Scientist: A tyrosine on one of the target's helices lies against both helices of our starting minibinder. The target is a flavoprotein from Actinomycetes.

Target sequence: MPENTENTGSAANTGKTENTGNTAGAGNQEIPDLGEKRILFVVTGSINASLTPYWLHWLRQSFPRITSDLLVTRSAQRFVTLDALRRLVDGDVWTDDYADPSLPESAHVEIGERVDAFAVFPATLDFAMRLASGNCNTPATMALQITEKPIVLATAFPAGNAVVEHHMELLLRRPNVSVSRTVAAYSVGKRKWEGETGFYLPSVLKELEGMFDAEGRR

Starting binder: MSDAEKVYKQRMKDYEFAIEDLEKEIEEADDDDEDVEEKKAVLKELKGELDTLKTTYKDLFLN

Predicted structure:
């Protein structure tokens, strides 16, 4: 399971605890410290979206000072209901469609002003390519195009052809955009930790911690 | 059963296999295997995640 990357000096080793003279105990020094933050999650249409309730439950238990808002694409609603999600967050849950009457009047502006960061969780290939190409025709894409606040993409799609890679490179030229680290996924057929997934909320939070720390220095 | 419920059941099964495999590795480790403490910490985390997954499953599908 992906948490082993935080314990063994794997990909999750960020150097957050460089203090060699004070080992604060056996606790996991790689757990993010985000403080009080408001994060907008964009939930896009992949079967991984069915696990959003699990991750929100985990988030509430592990980071009770984080407030979550959700923009949920219509395609994601094939896998999770808005009603289920509303029971699990303190913030607002909307369909990612300007036709949603519950959205603020200037949704992309008002949402962007009140949140500290954005996470696309999961980020499908389709959504990532729309974002990379400048698409702004939904509340989520518009907010993501105009914000200077941190954006983390939790991608689970493989490195694609040269066209996909070009667009990802272009997107990542934005100083506020990052992709969370992938973690090992357990293969039942081989009974081993292999394969990779980007759909792992602790990696998203770790990436956000680094981005918030950078903002605090400036 | 719905696709979402199938995802949860498969994920719980995957965790159970991972836990079983890791418990076996710990049991078979030499007394001086320095990886054992790291493996025990991972085991504790996997068990906690499985508990959360089961709770979520009950809330979504069994209430």
């Amino acid at each position: 399971m992906p948490e082993n990357t935080e314990n063994t000096g794997s990909a999750a080793n960020t150097g957050k605890t460089e203090n060699t003279g004070n080992t604060a105990g056996a606790g996991n020094q790689e757990i993010p410290d985000l403080g009080e933050k408001r994060i907008l999650f964009v939930v896009t249409g992949s079967i991984n979206a069915s696990l959003t309730p699990y991750w929100l439950h985990w988030l509430r238990q592990s980071f009770p000072r984080i407030t979550s808002d959700l923009l949920v694409t219509r395609s994601a609603q094939r896998f999770v209901t808005l009603d289920a999600l509303r029971r699990l967050v303190d913030g607002d849950v909307w369909t990612d469609d300007y036709a949603d009457p519950s959205l603020p009047e200037s949704a992309h502006v008002e949402i962007g002003e009140r949140v500290d960061a954005f996470a696309v969780f999961p980020a499908t290939l389709d959504f990532a390519m729309r974002l990379a190409s400048g698409n702004c025709n939904t509340p989520a894409t518009m907010a993501l195009q105009i914000t200077e606040k941190p954006i983390v993409l939790a991608t689970a799609f493989p490195a694609g052809n040269a066209v996909v890679e070009h667009h990802m490179e272009l997107l990542l030229r934005r100083p506020n955009v990052s992709v969370s680290r992938t973690v090992a996924a357990y293969s039942v057929g081989k009974r081993k930790w292999e394969g990779e997934t980007g759909f792992y909320l602790p990696s998203v939070l770790k990436e956000l911690e680094g981005m918030f720390d950078a903002e605090g220095r400036r | 059963m719905s696709d979402a419920e199938k995802v949860y059941k498969q994920r719980m099964k995957d965790y159970e296999f991972a836990i079983e495999d890791l418990e076996k590795e710990i049991e078979e480790a030499d007394d001086d295997d320095e990886d054992v403490e790291e493996k025990k910490a991972v085991l504790k985390e996997l068990k906690g995640e499985l508990d959360t997954l089961k709770t979520t499953y009950k809330d979504l599908f069994l209430n």

What surrounds that tyrosine?

Colleague: It is target Tyr54, contacted by binder Tyr8 from the first helix and Thr52, Leu53 and Thr56 from the second. The first helix also runs past target Ile47 and Leu51 to Tyr186, Val188 and Arg191. Every structure and every effect on binding here is computed, not measured.

Scientist: What does p.Tyr8Phe/p.Ala18Glu do to the binder?

Colleague: It is predicted to be harmful, so the start remains the running best. Binder Tyr8 hydrogen-bonds to the backbone of target Ser50 and Tyr54, and Ala18 rests against target Tyr186. The variant removes that hydroxyl and puts a charge by the Tyr186 ring, but it has no reliable placement to show which matters.

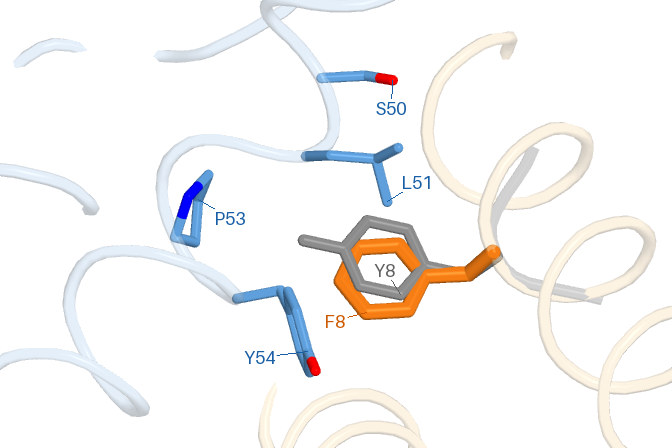
Binder p.Tyr8Phe, overlaid on the earlier pose by target Ser50, Leu51 and Tyr54, with the old side chain gray, the new one orange and target residues blue. Only one of the repeated predictions is pictured each time, with dashes for its possible hydrogen bonds; the text counts only contacts that most of the models share.

Scientist: And p.Asp14Thr/p.Glu38Lys?

Colleague: This is predicted to bind far more tightly and becomes the running best. In the first helix, Asp14 touches target Val188, whereas Thr14 reaches Tyr186 too. Threonine's methyl group plausibly suits these nonpolar neighbours better than a carboxylate. Lys38, in the second helix, has no stable contact, and the binder shifts to bring its Phe17 against target Arg191. Neither substitution is isolated.

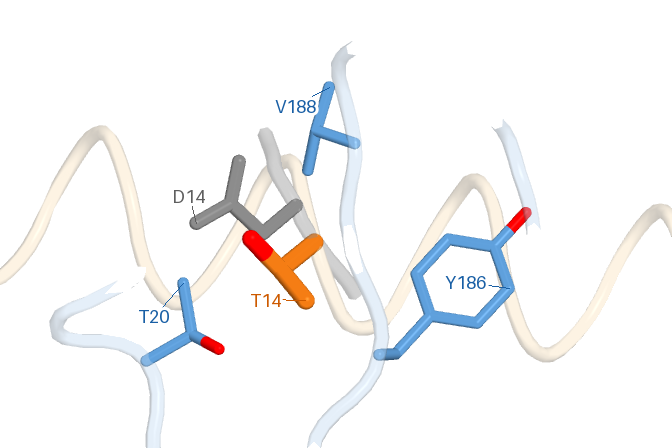
Binder p.Asp14Thr beside target Tyr186 and Val188.

Scientist: From there, p.Arg11Glu/p.Glu49Gln?

Colleague: The modelled interface improves, and both carry forward. Binder residue 11 lies against target Leu51 with either charge. In the second helix, Glu49 only grazes target Tyr54, Trp58 and Tyr200, while Gln49 hydrogen-bonds to Tyr200. A neutral amide may be easier to accommodate among these rings, though the binder also moves, adding contact between its Val7 and target Ser50.

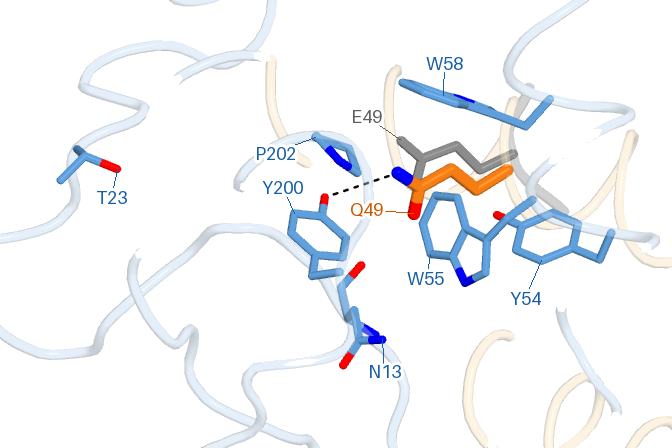
Binder p.Glu49Gln near target Tyr54, Trp58 and Tyr200.

Scientist: What about p.Glu11Arg/p.Leu22Ile/p.Leu46Val?

Colleague: The modelled interface deteriorates sharply, and the running best stands. Binder Arg11 still meets target Leu51. Neither leucine has a lasting target contact, whereas Ile22 packs against target Trp193 and Val46 brushes it. The pose moves and binder Val7 leaves target Ser50. Glutamate may be preferable at 11, or the beta-branched replacements may suit the helices poorly.

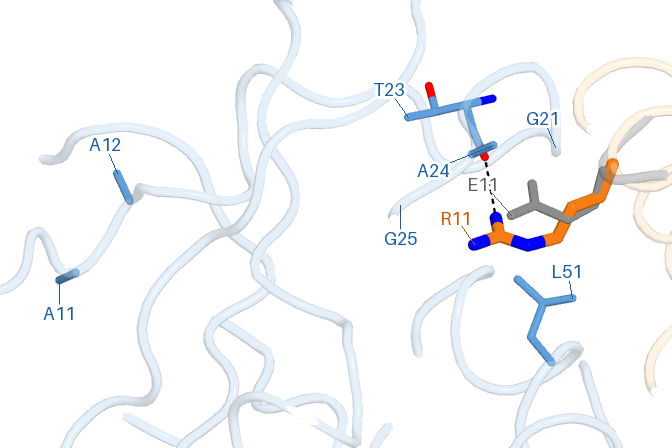
Binder p.Glu11Arg with target Ala11, Ala12 and Leu51.

Scientist: How does p.Tyr15Trp/p.Ala18Glu fare?

Colleague: It is predicted to bind much more weakly and is dropped. Trp15 rests on target Tyr54, which Tyr15 only skims. But where binder Ala18 contacts target Tyr186 and Trp193, Glu18 keeps just Trp193, and the shifted binder loses Gln49's hydrogen bond to target Tyr200. Both Glu18 variants do worse, suggesting that this aromatic patch prefers something small and uncharged.

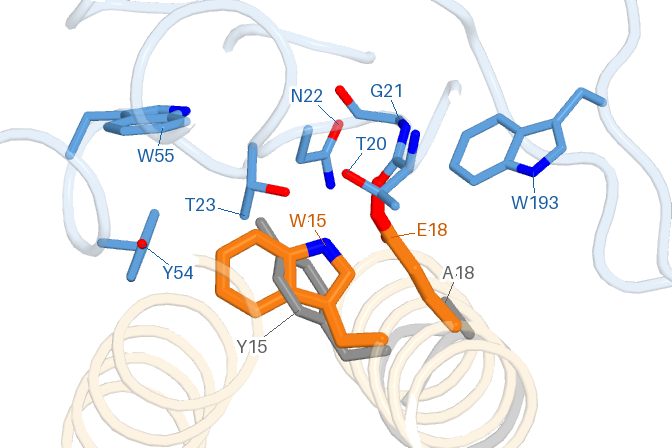
Binder p.Tyr15Trp/p.Ala18Glu with target Tyr54, Trp55 and Trp193.

Scientist: What of p.Asp3Leu/p.Tyr8Phe/p.Glu45Met?

Colleague: Together they are predicted to be helpful, giving a new running best. Binder Asp3 has no regular partner, but Leu3 finds target Phe79, a natural hydrophobic pairing. Phe8 gives up the backbone hydrogen bonds yet stays against target Leu51 and Tyr54, so the hydroxyl seems dispensable here. Met45, like Glu45, is only loosely in touch with target Asn28 and Tyr200. Binder Leu60 also gains target Ala84.

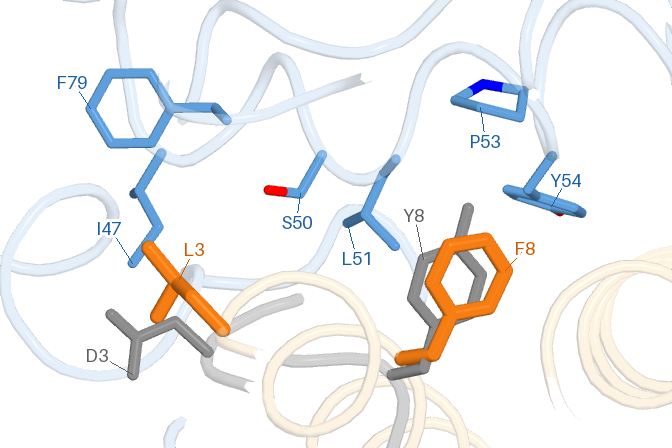
Binder p.Asp3Leu/p.Tyr8Phe with target Leu51, Tyr54 and Phe79.

Scientist: Take p.Phe17Leu/p.Glu20Phe, in the first helix.

Colleague: Weaker binding is predicted, so the running best stays. Binder Phe17 spans target Tyr186, Val188 and Arg191, while Leu17 retains only Arg191. Glu20's salt bridge to that arginine goes, and Phe20 finds no stable partner. Both losses could count, although the binder adopts a different pose altogether.

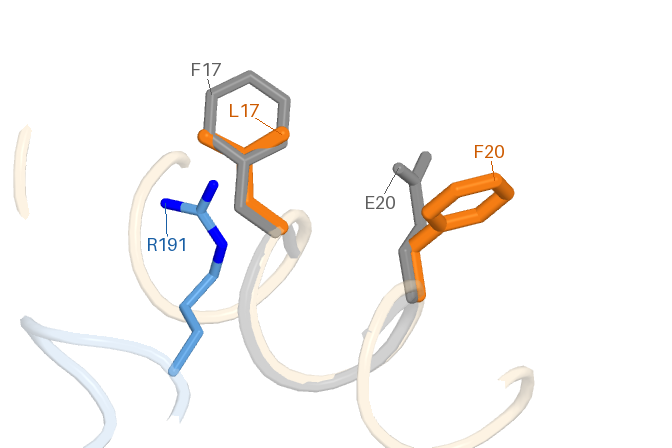
Binder p.Phe17Leu/p.Glu20Phe by target Arg191, with the old binder overlaid on the new pose.

Scientist: And p.Val7Ala/p.Asp59Leu?

Colleague: It is predicted to be harmless but no gain, and is not kept. Binder Val7 covers target Ile47, Ser50 and Leu51, while Ala7 reaches only Ile47. Asp59's salt bridge with target Arg87 gives way to Leu59 grazing Ala84. As the pose shifts, binder Leu3 leaves target Phe79 and Thr56 leaves target Pro53. The contacts do not explain why this costs so little.

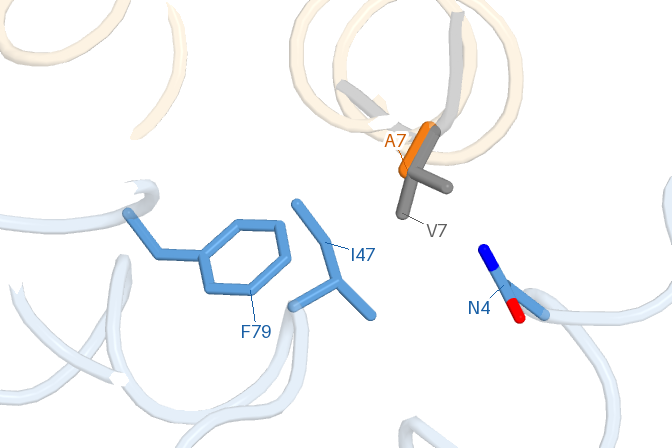
Binder p.Val7Ala near target Ile47 and Phe79, with the old binder overlaid on the new pose.

Scientist: In the second helix, p.Ala41Ser/p.Thr56Ala?

Colleague: That step is predicted to be very harmful and is discarded. Binder Ala41 merely skims target Gln29, but Thr56 sits against target Pro53 and Tyr54 and hydrogen-bonds to His57. Alanine lacks both the hydroxyl and the reach, making it the likelier cause, though the variant cannot be placed with confidence.

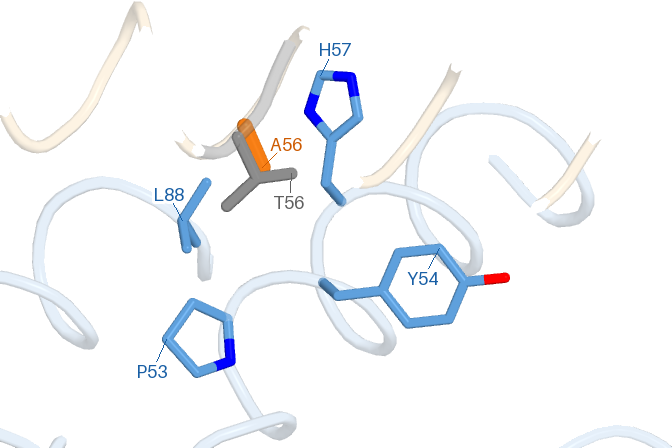
Binder p.Thr56Ala with target Pro53, Tyr54 and His57.

Scientist: What happens with p.Thr14Glu/p.Val42Ala?

Colleague: The modelled interface deteriorates, leaving the running best unchanged. Binder Thr14 fits against target Tyr186 and Val188, whereas Glu14 hardly reaches Val188 and Gly189. In a different pose, binder residue 42 trades a faint contact with target Gln29 for packing against Trp193. Taken with Asp14, this suggests that an acid suits position 14 poorly.

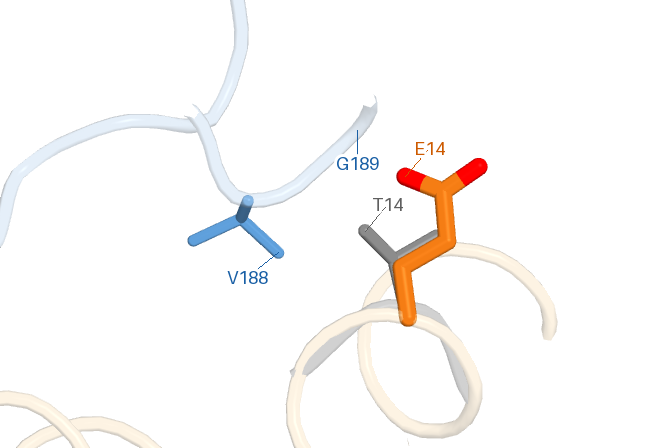
Binder p.Thr14Glu by target Val188 and Gly189, with the old binder overlaid on the new pose.

Scientist: How about p.Leu3Ser/p.Lys38Leu/p.Val42Ala?

Colleague: Much weaker binding is expected, and none is retained. Binder Ser3 removes the hydrophobic side chain that meets target Phe79. Lys38 and Val42 have little or no target contact, so their replacements might act through the binder's own fold. Without a trustworthy pose, the cause stays open.

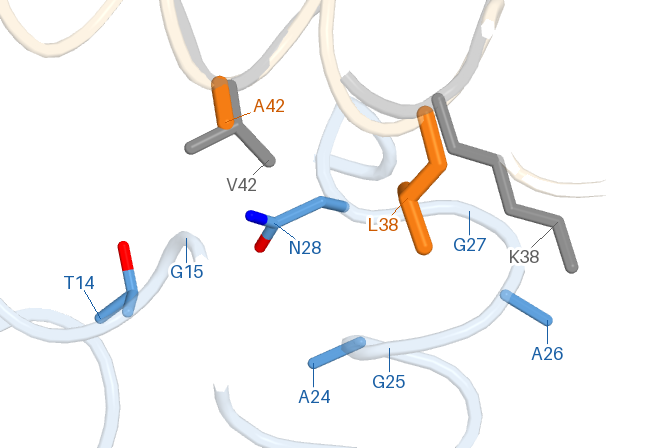
Binder p.Lys38Leu/p.Val42Ala, overlaid on the earlier pose near target Ala26, Gly27 and Asn28.

Scientist: And p.Glu20Asn/p.Met45Glu?

Colleague: The pair is predicted to be harmful, so the running best holds. Binder Glu45 gains a hydrogen bond to target Tyr200, which Met45 only brushes. But neutral Asn20 scarcely touches target Arg191, where Glu20 forms a salt bridge. Losing that charge pair may outweigh the new bond, consistent with the Phe20 variant.

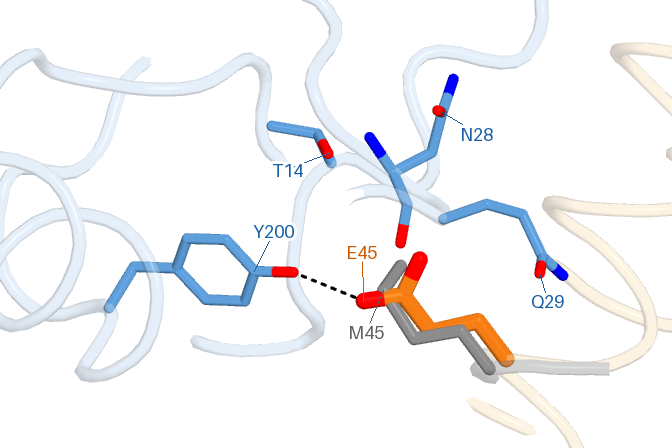
Binder p.Met45Glu with target Asn28, Gln29 and Tyr200.

Scientist: What does p.Leu3Arg/p.Lys44Arg give?

Colleague: A design predicted to bind more weakly, which is set aside. Binder Arg3 loses leucine's contact with target Phe79, and residue 44 has no persistent partner either way. The pose differs too. Like Ser3, this hints that position 3 prefers a hydrophobic side chain.

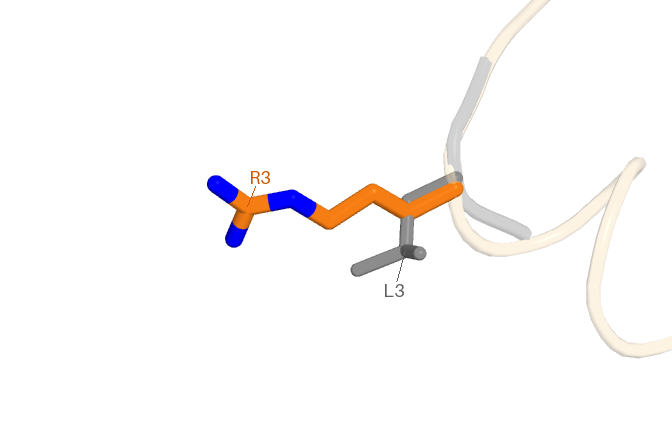
Binder p.Leu3Arg, with the old binder overlaid on the new pose and no target residue close enough to draw.

Scientist: Consider p.Phe17Asn/p.Asp21Tyr/p.Ala41Met.

Colleague: The modelled interface deteriorates greatly, so these are left behind. Binder Asn17 keeps none of the phenylalanine's contacts. Asp21 hydrogen-bonds to target Tyr186 and pairs with Arg191, while Tyr21 only grazes them. Met41 reaches target Ala26, but the shift also separates binder Thr14, Ala18 and Glu20 from target Tyr186, Trp193 and Arg191, respectively. The ring and the acid probably help anchor this whole stretch.

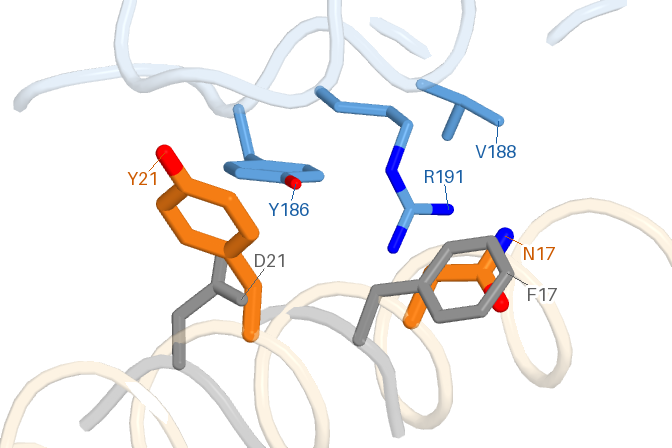
Binder p.Phe17Asn/p.Asp21Tyr with target Tyr186, Val188 and Arg191.

Scientist: And p.Phe8Tyr/p.Gln49Arg/p.Leu53Gln?

Colleague: The combination is predicted to be severely harmful and is not adopted. All three original binder residues meet target Tyr54: Phe8 and Leu53 by packing, Gln49 now by a backbone hydrogen bond. No dependable pose emerges. Earlier running bests accommodate Tyr8, so the added charge at 49 or the polarity at 53 seems the likelier cause.

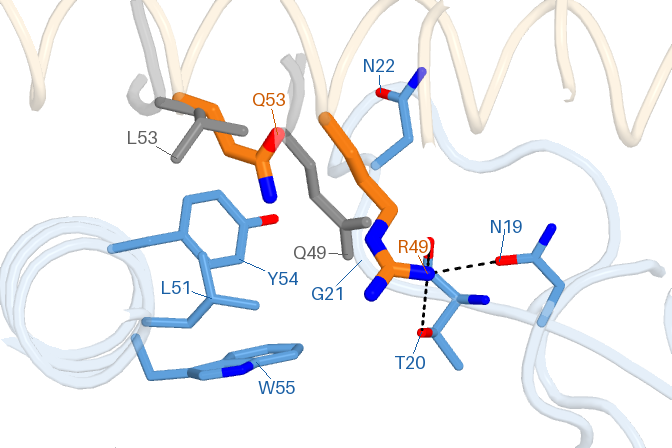
Binder p.Gln49Arg/p.Leu53Gln near target Leu51, Tyr54 and Trp55.

Scientist: Which design is best overall?

Colleague: The one carrying p.Asp3Leu/p.Tyr8Phe/p.Arg11Glu/p.Asp14Thr/p.Glu38Lys/p.Glu45Met/p.Glu49Gln. It is predicted to bind far more tightly than the start, with a confidently modelled interface.

Final binder: MSLAEKVFKQEMKTYEFAIEDLEKEIEEADDDDEDVEKKKAVLKMLKGQLDTLKTTYKDLFLN

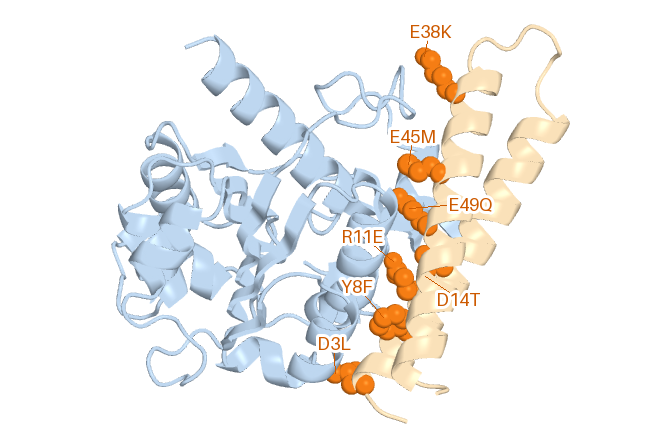
The whole final complex, with the target pale blue, the binder pale orange and side chains that differ from the start as orange spheres.

Scientist: So what does this target want from a binder?

Colleague: The predictions favor covering two patches. Around target Leu51, Pro53, Tyr54 and His57, they favor an aromatic ring at binder position 8, neutral glutamine at 49, leucine at 53 and threonine at 56, with hydrophobic Leu3 reaching target Phe79 and Glu11 beside Leu51. Around target Tyr186, Val188, Arg191 and Trp193, they favor binder Thr14, aromatic Phe17, small Ala18, and acids at 20 and 21 for the arginine.

Because the substitutions come in groups, each preference is an inference. The designs predicted to fare best avoid acids at binder positions 14 and 18, polar residues at 3 and 53, arginine at 49, and smaller side chains at 17 and 56.